# Substitutions in an antibody against Csm2

The surface this antibody covers is a patch of helices and adjoining loops on the CRISPR system Cms protein Csm2 from Cardiobacterium hominis. It mixes acidic and basic side chains with small and aromatic ones.

Target sequence: MNVNLKDIQLQAPLQANIFSDIAARAAEDISQNKEQNKASQIRKYYDELLLWHNKIQQEQGDEARQKKYHDAAPFIQMLKAKVAYARGRKSGGKTLLDDNFVAIFNRLIDQISDPATLKNAKLFFEAMLGYRKAYETKNS

Starting antibody variable domains: VH: QVQLLESGAELARPGASVKLSCKASGYDFGLFNTQWVRQRPGQGLEWIGAILPRFGIIRYSQKFKGKATLTADTSSSTASMQLSSLASEDSAVYYCARRHFRDDYWGQGTSVTVSS VL: DIQMTQSPSSLSASLGGKVTITCKANQDVGKYVAWYQHKPGKGPRLLIYYSSNLASGISSRFSGSGSGRDYSFSISNLEPEDAATYYCLQYYYYPYTFGGGTKLEIK

Predicted structure:
């Protein structure tokens, strides 16, 4: 795996390259096999992070957002179990998700501890998807 | 192909401002950092700042805070740097660049000359 | 700000030889060090990124190594077009900072 998981740190101060070089390395790592980590299989995890981010950001004031985060945290953490289950599912003799995606996704979830780190996890995942798409159109 | 085309040479008086532009083509401009670097005559390279439009990230070297202002227009794929309160030490060649991962693209450089 | 102390400031070497340039950071930069070649009248050219990785289209005559605070860069089998000024760059934290440069002359 090209990305160093320790470089994925979502707590401020953020490394200069968190949403650029690091996300781009992660995008390459999840693109190693065309039959795994398909957009249809991974976008739903991004959509769930986006959903919780949006719900929390609808609250007015830092105290209300923190309280909403605490209510959401168990469900955000459950995404690790959903990814583990999808890692065990197969289509065409290959699992839907590979070890690289699971490792990167678990690292993102492990870094979430408040509304700010949730936002950063969502941004990292968004950047990773954006670089992957940019690489696919160049190579198709 | 990726290309960065910088605006033409500038001649300015002390105290004036100039705006340098960097037109990008061949890539999704807003998803990539645009860096600004200068080289004064006989000196090394100096990093000025960077802008990453998609995520709203703008950063400056401490030396250039208040001197340089970075903007980007994603509809025209153009990064701009305004240099204010020009002094003779601001005479330099100014580069824009897209550095991303293993790939590197630079503009041709814009000469700025500040003289009385 | 992270300081990059680059040495030597100048070198002279023979065709076919090998040179090594070093950069020392005043704090850990996590291998986020790049090496650039710069010739008069041209934009800089990326040679090495992430301490040791060759940039796209760059000859394996160029190499880099290092971790933590200490980084080195080498050119083997020197050719006339290698005459240039070389810079290290840390890009771990903003602001990015260049080393002072090394001017290489080929005899």
């Amino acid at each position: 795996m090209n990305v160093n998981l320790k470089d994925i740190q979502l707590q401020a101060p953020l490394q200069a390259n968190i949403f650029s070089d690091i996300a781009a390395r992660a995008a390459e790592d999840i693109s190693q096999n065309k039959e795994q980590n398909k957009a249809s299989q991974i976008r739903k995890y991004y959509d769930e992070l986006l959903l919780w981010h949006n719900k929390i950001q609808q609250e007015q004031g830092d105290e209300a957002r923190q309280k909403k985060y605490h209510d959401a945290a168990p469900f955000i953490q459950m995404l690790k179990a959903k990814v583990a289950y999808a890692r065990g599912r197969k289509s065409g003799g290959k699992t839907l998700l590979d070890d690289n995606f699971v490792a990167i996704f678990n690292r993102l979830i492990d870094q979430i501890s408040d509304p700010a780190t949730l936002k950063n996890a969502k941004l990292f995942f968004e950047a990773m998807l954006g670089y992957r798409k940019a690489y696919e159109t160049k190579n198709s | 192909q990726v290309q960065l085309l910088e605006s033409g040479a500038e001649l300015a008086r002390p105290g004036a401002s100039v705006k340098l532009s960097c037109k990008a083509s061949g890539y999704d401009f807003g998803l990539f950092n645009t860096q600004w670097v200068r080289q004064r005559p006989g000196q090394g390279l100096e990093w000025i700042g960077a802008i990453l439009p998609r995520f709203g990230i703008i950063r400056y070297s401490q030396k250039f805070k208040g001197k340089a202002t970075l903007t980007a227009d994603t509809s025209s794929s153009t990064a701009s740097m305004q240099l204010s309160s020009l002094a003779s030490e601001d005479s330099a060649v100014y580069y824009c660049a897209r550095r991303h991962f293993r790939d590197d693209y630079w503009g041709q450089g814009t000469s700025v000359t500040v003289s009385s | 700000d992270i300081q990059m102390t680059q040495s030597p400031s100048s070198l002279s070497a023979s065709l076919g030889g090998k040179v090594t340039i070093t950069c020392k950071a005043n704090q850990d930069v996590g291998k986020y060090v790049a090496w650039y070649q710069h010739k008069p009248g041209k934009g800089p050219r990326l040679l090495i990124y992430y301490s040791s990785n060759l940039a796209s289209g760059i000859s394996s005559r160029f190499s880099g190594s290092g971790s933590g605070r200490d980084y080195s860069f080498s050119i083997s089998n020197l050719e006339p077009e290698d005459a240039a000024t070389y810079y290290c760059l840390q890009y771990y934290y903003y602001p990015y900072t260049f080393g002072g440069g090394t001017k290489l002359e080929i005899k």

All structures and binding effects here are computed, not measured. Numbering is sequential along each chain. Antibody residues are marked heavy or light, and the others belong to the target. Each variant is compared with the parent sequence, the best design so far.

## 1. What happens with tyrosine in place of heavy Arg99 and proline in place of light Tyr94?

Predicted affinity falls sharply. In the parent sequence, heavy Arg99 in CDR-H3 forms a salt bridge with Asp21, and light Tyr94 in CDR-L3 rests against Ala16. The variant cannot be placed reliably, but tyrosine lacks the charge for that bridge and proline restricts a loop's backbone.

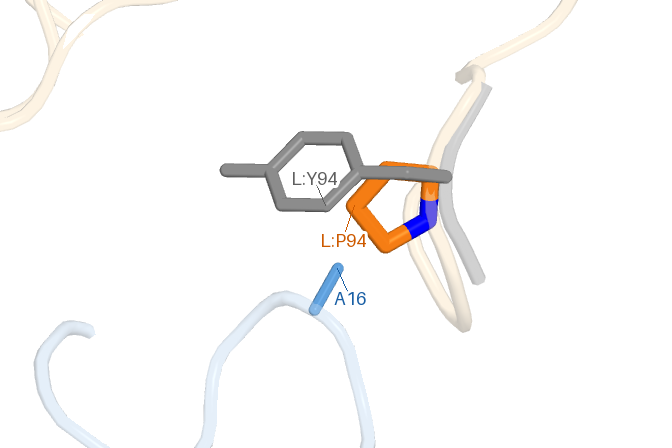
Proline in place of light Tyr94, overlaid on the earlier pose near Ala16, with the old side chain gray, the new one orange and target residues blue. Each close-up shows one of several predicted models, with close polar atoms joined by dashes; a bond that most other predictions lack is treated as absent in the text.

## 2. What about alanine in place of light Tyr32 and asparagine in place of light Tyr92?

This variant is predicted to bind more weakly. Light Tyr32 in CDR-L1 hydrogen-bonds to Asp7 and lies against Gln15 and Ile22, whereas alanine makes no lasting contact. Light Asn92 keeps the backbone bond to Ala16 and trades packing on Gln15 for a hydrogen bond, which may not repay the loss of two rings.

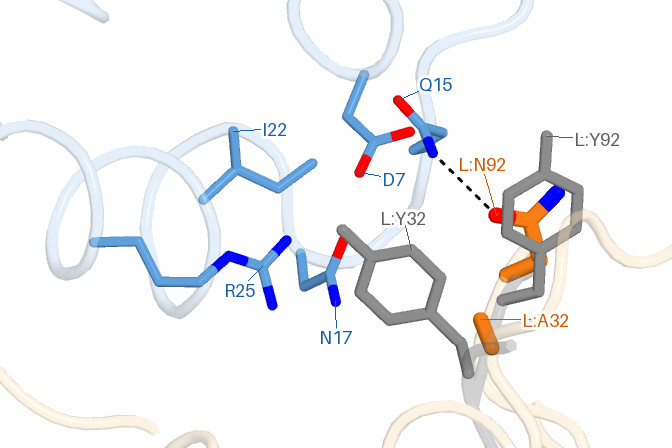
Alanine and asparagine in place of light Tyr32 and Tyr92, with Asp7, Gln15 and Ile22.

## 3. How do isoleucine in place of heavy Asn33 and tyrosine in place of heavy Phe101 fare?

The pair is predicted to be advantageous and enters the parent sequence. Heavy Ile33 in CDR-H1 packs against Ser20, which asparagine only grazes. Heavy Tyr101 keeps the backbone bond to Asp21 and the packing along helical Arg25 and Glu28, adding contact with Ala24 and a hydrogen bond to Glu28. Either the closer packing or the new hydroxyl could be responsible.

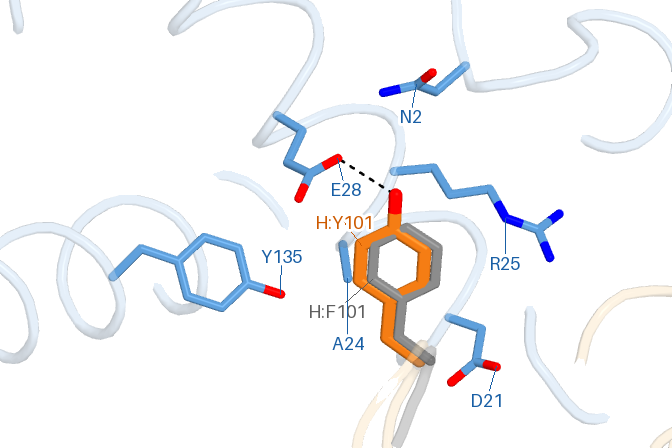
Tyrosine in place of heavy Phe101, with Asp21, Ala24, Arg25 and Glu28.

## 4. What follows from aspartate in place of heavy Ile33 and arginine in place of light Tyr91?

The variant is predicted to bind much more weakly. Light Arg91 gains a salt bridge to Asp21 but gives up tyrosine's packing on Asn17. Heavy Asp33 loses Ser20, and light Tyr32 loses several contacts. An acid may be poorly suited to a spot so near Asp21.

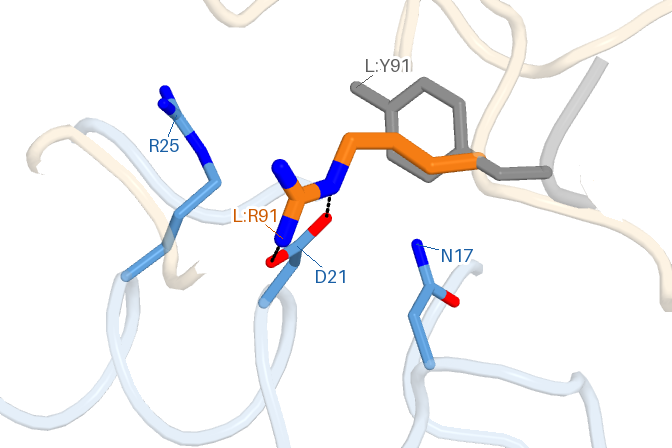
Arginine in place of light Tyr91, with Asn17, Asp21 and Arg25.

## 5. What about isoleucine in place of light Tyr32 and serine in place of both light Tyr92 and Tyr93?

These substitutions are predicted to be severely damaging. The three tyrosines cover Asp7, Arg25 and the loop from Leu14 to Asn17. No dependable pose emerges without them, plausibly because so much contact surface disappears at once.

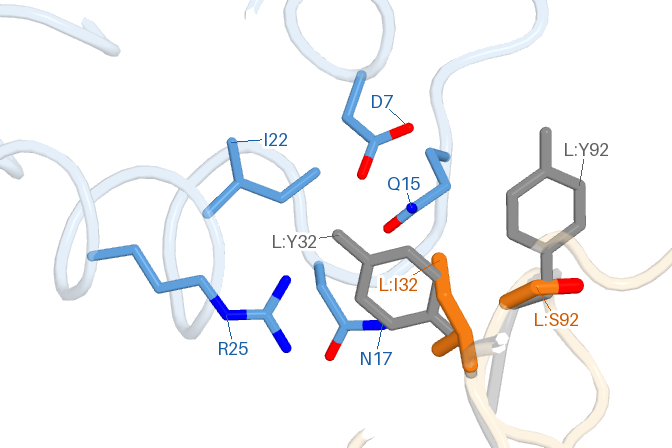
Isoleucine and serine in place of light Tyr32 and Tyr92, overlaid on the earlier pose near Asp7, Gln15, Asn17 and Arg25.

## 6. What does phenylalanine do in place of both heavy Leu52 and light Tyr94?

Predicted affinity rises, and both substitutions are kept. Heavy Leu52 in CDR-H2 only brushes Phe19, while the larger ring packs against Phe19 and Ser20. Light Phe94 still rests on Ala16, a nonpolar contact that needs no hydroxyl. The added packing offers an explanation, though neither substitution is tested alone.

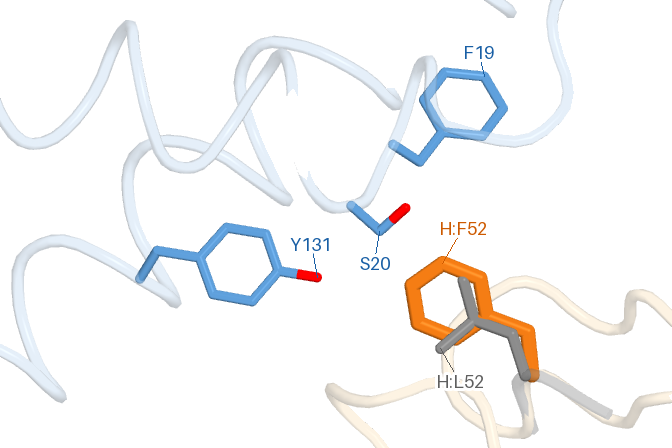
Phenylalanine in place of heavy Leu52, with Phe19, Ser20 and Tyr131.

## 7. What comes of lysine in place of light Tyr32 and valine in place of light Tyr91?

They are predicted to be tolerated, with about the same affinity, and the parent sequence stays. Light Lys32 forms a salt bridge with Asp7, replacing tyrosine's hydrogen bond and broader packing. Light Val91 retains only the backbone bond to Asn17. The charge pair and new contacts elsewhere with Asp21 may offset the lost packing.

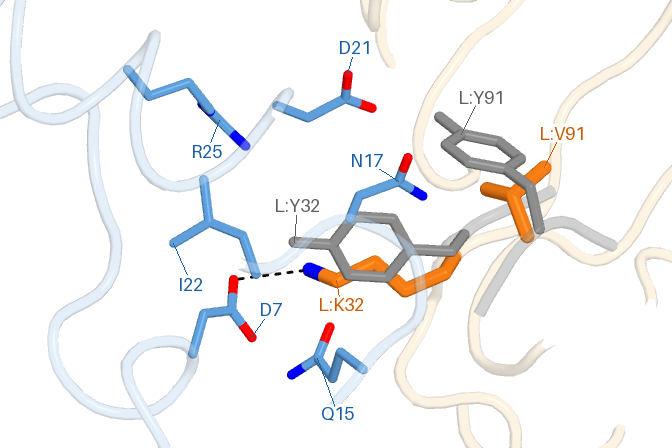
Lysine and valine in place of light Tyr32 and Tyr91, with Asp7, Gln15, Asn17 and Asp21.

## 8. How about threonine in place of heavy Arg102 and isoleucine in place of light Phe94?

Predicted affinity drops steeply. Threonine, short and neutral, cannot reproduce the salt bridge from heavy Arg102 to Glu28. Light Ile94 still touches Ala16, but light Tyr92 loses its backbone bond to that residue. Both the missing charge and a disturbed CDR-L3 could contribute.

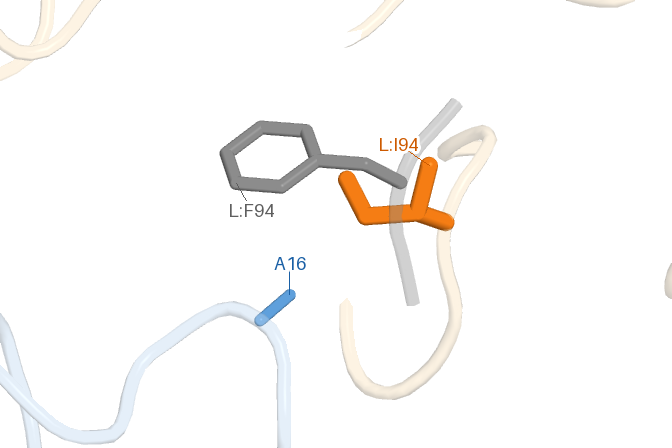
Isoleucine in place of light Phe94, with Ala16.

## 9. What happens with phenylalanine in place of heavy Ile33 and asparagine in place of both light Gly30 and Tyr32?

This variant is predicted to bind more tightly and becomes the parent sequence. Heavy Phe33 packs on Ser20, which isoleucine by now hardly reaches. Light Asn30 hydrogen-bonds to Asp7, where glycine has no steady contact, and light Asn32 bonds to Asn17. Two amides thus appear able to stand in for the tyrosine on this polar patch. The credit cannot be divided, and the gain comes even though heavy Phe52 loses its packing.

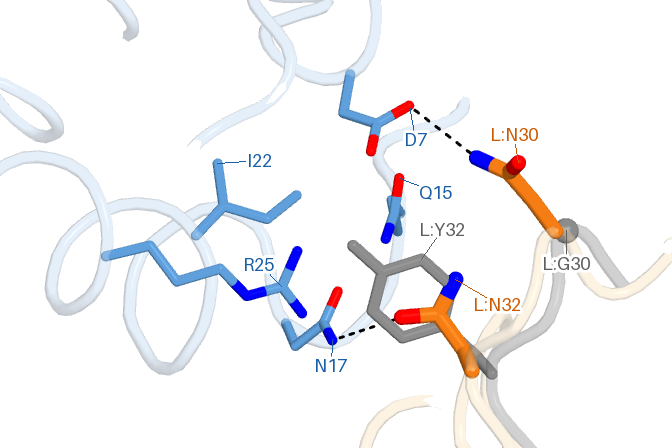
Asparagine in place of light Gly30 and Tyr32, with Asp7, Gln15 and Asn17.

## 10. What about tryptophan in place of both heavy Phe32 and light Tyr92, with aspartate in place of heavy Phe52?

The combination is predicted to be highly damaging, and the antibody sits differently. Heavy Trp32 meets Glu28 instead of Tyr131, and light Trp92 leaves Gln15 and Ala16 for Met1 and Ala103. Heavy Asp52, replacing a ring that skims Phe19, pairs with Arg25 but lies near the like charge of Asp21. The bulkier rings may not fit the original arrangement.

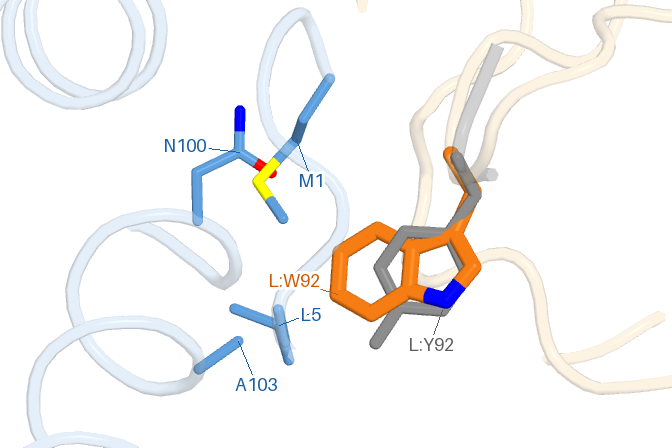
Tryptophan in place of light Tyr92, with the old binder overlaid on the new pose near Met1 and Ala103.

## 11. How do tyrosine in place of heavy Phe32 and phenylalanine in place of light Tyr92 fare?

The variant is predicted to bind far more weakly, again in a different pose. Heavy Tyr32 lies against Lys67 rather than Tyr131, and light Phe92 against Arg65 rather than Gln15 and Ala16. The contacts do not explain why adding one hydroxyl and removing another matters so much.

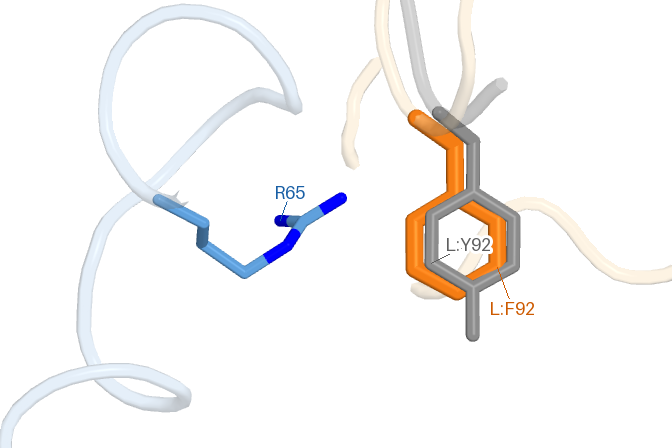
Phenylalanine in place of light Tyr92, with the old binder overlaid on the new pose near Arg65.

## 12. What follows from glutamate in place of heavy Phe33 and phenylalanine in place of both heavy Tyr101 and light Tyr96?

Predicted affinity falls. Heavy Glu33 gives up Ser20 and only grazes Ala16. Heavy Phe101 keeps its helix packing but lacks the hydroxyl that bonds to Asn2 and Glu28, while light Phe96 stays against Ala16. The heavy-chain losses are the visible candidates for the cause.

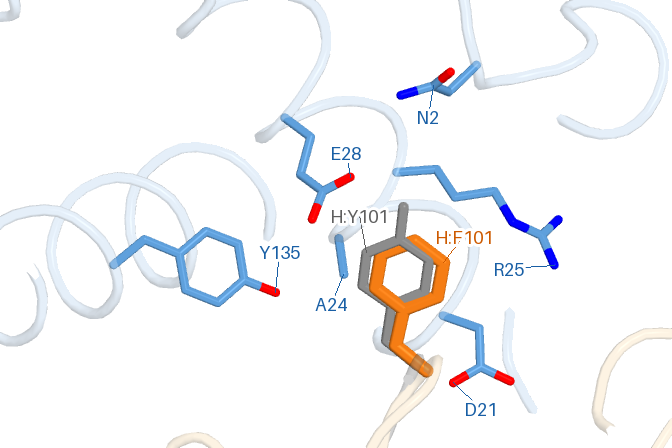
Phenylalanine in place of heavy Tyr101, with Asn2, Ala24, Arg25 and Glu28.

## 13. What about valine in place of heavy Phe33, serine in place of heavy Phe55 and tyrosine in place of heavy Arg102?

Predicted affinity falls a long way, and the pose changes. Heavy Phe55 in CDR-H2 covers Phe19, Leu123, Glu126 and Ala127, a largely nonpolar patch that serine abandons to bond with Asp21. Heavy Val33 moves from Ser20 to Arg25, and heavy Tyr102 touches Lys34, with the Glu28 salt bridge gone. Several anchors seem to be lost together.

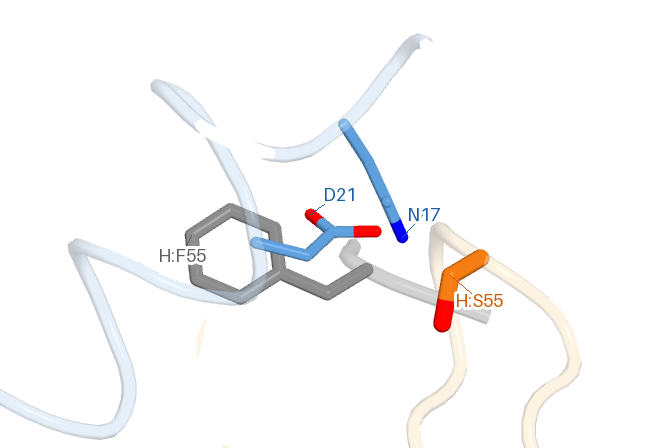
Serine in place of heavy Phe55, with the old binder overlaid on the new pose near Asn17 and Asp21.

## 14. What comes of tryptophan in place of light Tyr91 and asparagine in place of light Tyr92?

The pair is predicted to be damaging. Light Trp91 packs on Asn17 as tyrosine does, gaining no partner. Light Asn92 again keeps the Ala16 backbone bond and swaps packing on Gln15 for a hydrogen bond. Its appearance in two variants with lower predicted affinity suggests that Gln15 is better served by the tyrosine ring.

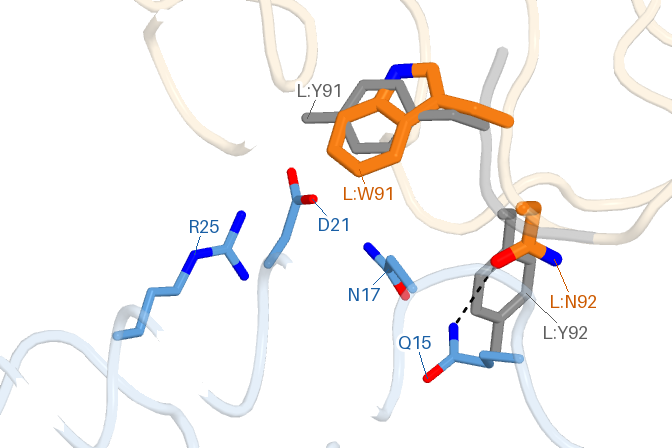
Tryptophan and asparagine in place of light Tyr91 and Tyr92, with Gln15 and Asn17.

## 15. How about threonine in place of heavy Ile57 and isoleucine in place of light Phe94?

This variant is predicted to bind much more weakly and has no reliable pose. In the parent sequence, heavy Ile57 just brushes Phe19 and light Phe94 rests on Ala16. Light Ile94 also features in variant 8, hinting that a branched side chain substitutes poorly for the ring.

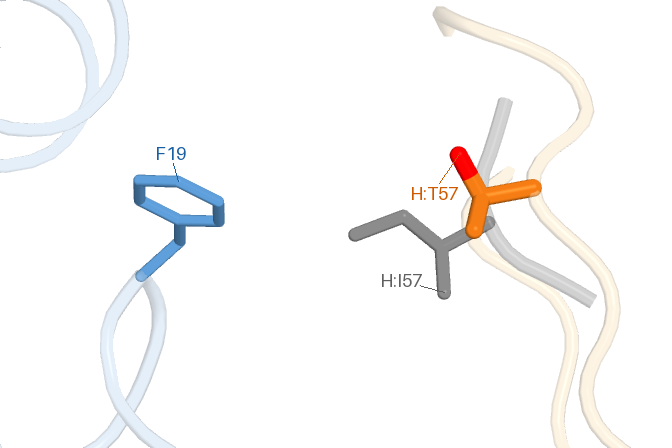
Threonine in place of heavy Ile57, overlaid on the earlier pose near Phe19.

## 16. What happens with valine in place of heavy Leu31, glutamate in place of heavy Phe33 and phenylalanine in place of heavy Tyr101?

The set is predicted to be strongly damaging. Heavy Val31 still touches Tyr131 but loses leucine's packing on Gly130 and its backbone bond to Tyr131. Heavy Glu33 holds no contact, and heavy Phe101 again lacks the bonds to Asn2 and Glu28. The drop exceeds that of variant 12, which points to the shorter valine, although the two also differ at light position 96.

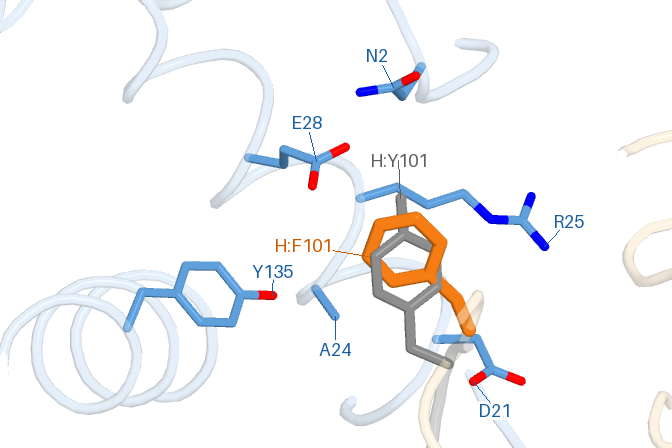
Phenylalanine in place of heavy Tyr101, with Asn2, Asp21, Ala24, Arg25 and Glu28.

## 17. How do isoleucine in place of heavy Phe52 and phenylalanine in place of light Tyr96 fare?

Predicted affinity falls. Heavy Ile52 loses the ring's faint contact with Phe19 and Tyr131, while light Phe96 packs on Ala16 as tyrosine does. Such small contact changes do not readily explain the result.

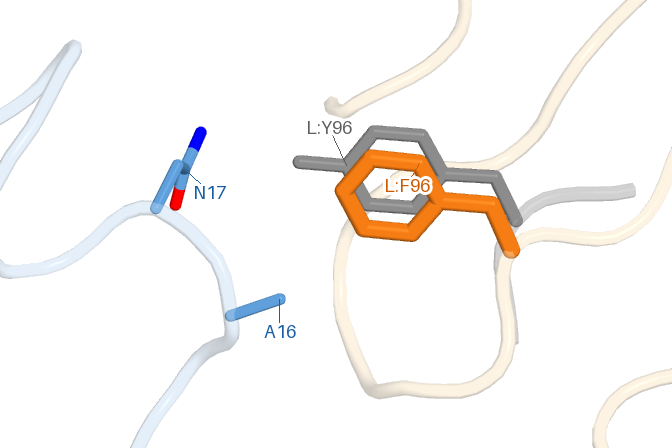
Phenylalanine in place of light Tyr96, with Ala16 and Asn17.

## Which design comes out ahead?

Variant 9 is the best overall and is predicted to bind far more tightly than the start, with a confidently modelled interface. It carries heavy Phe33, Phe52 and Tyr101 and light Asn30, Asn32 and Phe94.

Final sequence: VH: QVQLLESGAELARPGASVKLSCKASGYDFGLFFTQWVRQRPGQGLEWIGAIFPRFGIIRYSQKFKGKATLTADTSSSTASMQLSSLASEDSAVYYCARRHYRDDYWGQGTSVTVSS VL: DIQMTQSPSSLSASLGGKVTITCKANQDVNKNVAWYQHKPGKGPRLLIYYSSNLASGISSRFSGSGSGRDYSFSISNLEPEDAATYYCLQYYYFPYTFGGGTKLEIK

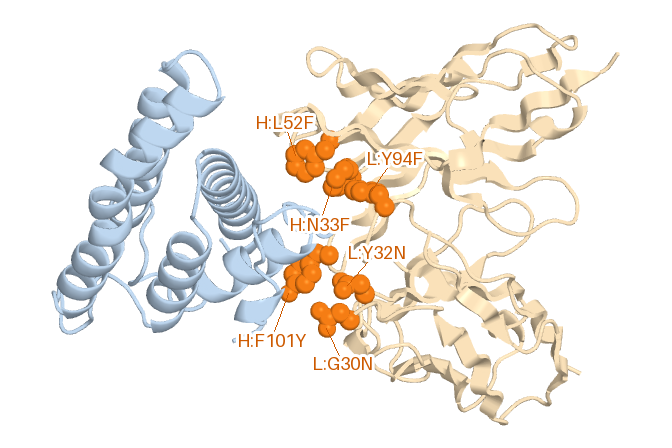
The final complex, with the target pale blue, the binder pale orange and side chains that differ from the start as orange spheres.

## What does this target want from a binder?

The predictions favor nonpolar cover from the heavy chain: heavy Leu31 on Gly130 and Tyr131, heavy Phe32 on Tyr131, heavy Phe33 on Ser20, and heavy Phe55 on the patch around Phe19 and Leu123. Along the helix from Asp21 to Glu28, they favor heavy Tyr101, which both packs and hydrogen-bonds, and heavy Arg102, whose positive charge meets Glu28.

From the light chain, they favor hydrogen-bond donors at light positions 30 and 32, facing Asp7 and Asn17. The loop from Leu14 to Asn17 suits the aromatic side chains of CDR-L3, notably light Tyr92 with its backbone bond to Ala16, and light Phe94.

The predictions disfavor variants with acids at heavy positions 33 or 52, without arginine at heavy positions 99 or 102, with any tested replacement for heavy Phe32 or light Tyr92, or with proline or isoleucine at light position 94. Because every variant combines substitutions, these single-position preferences remain inferences.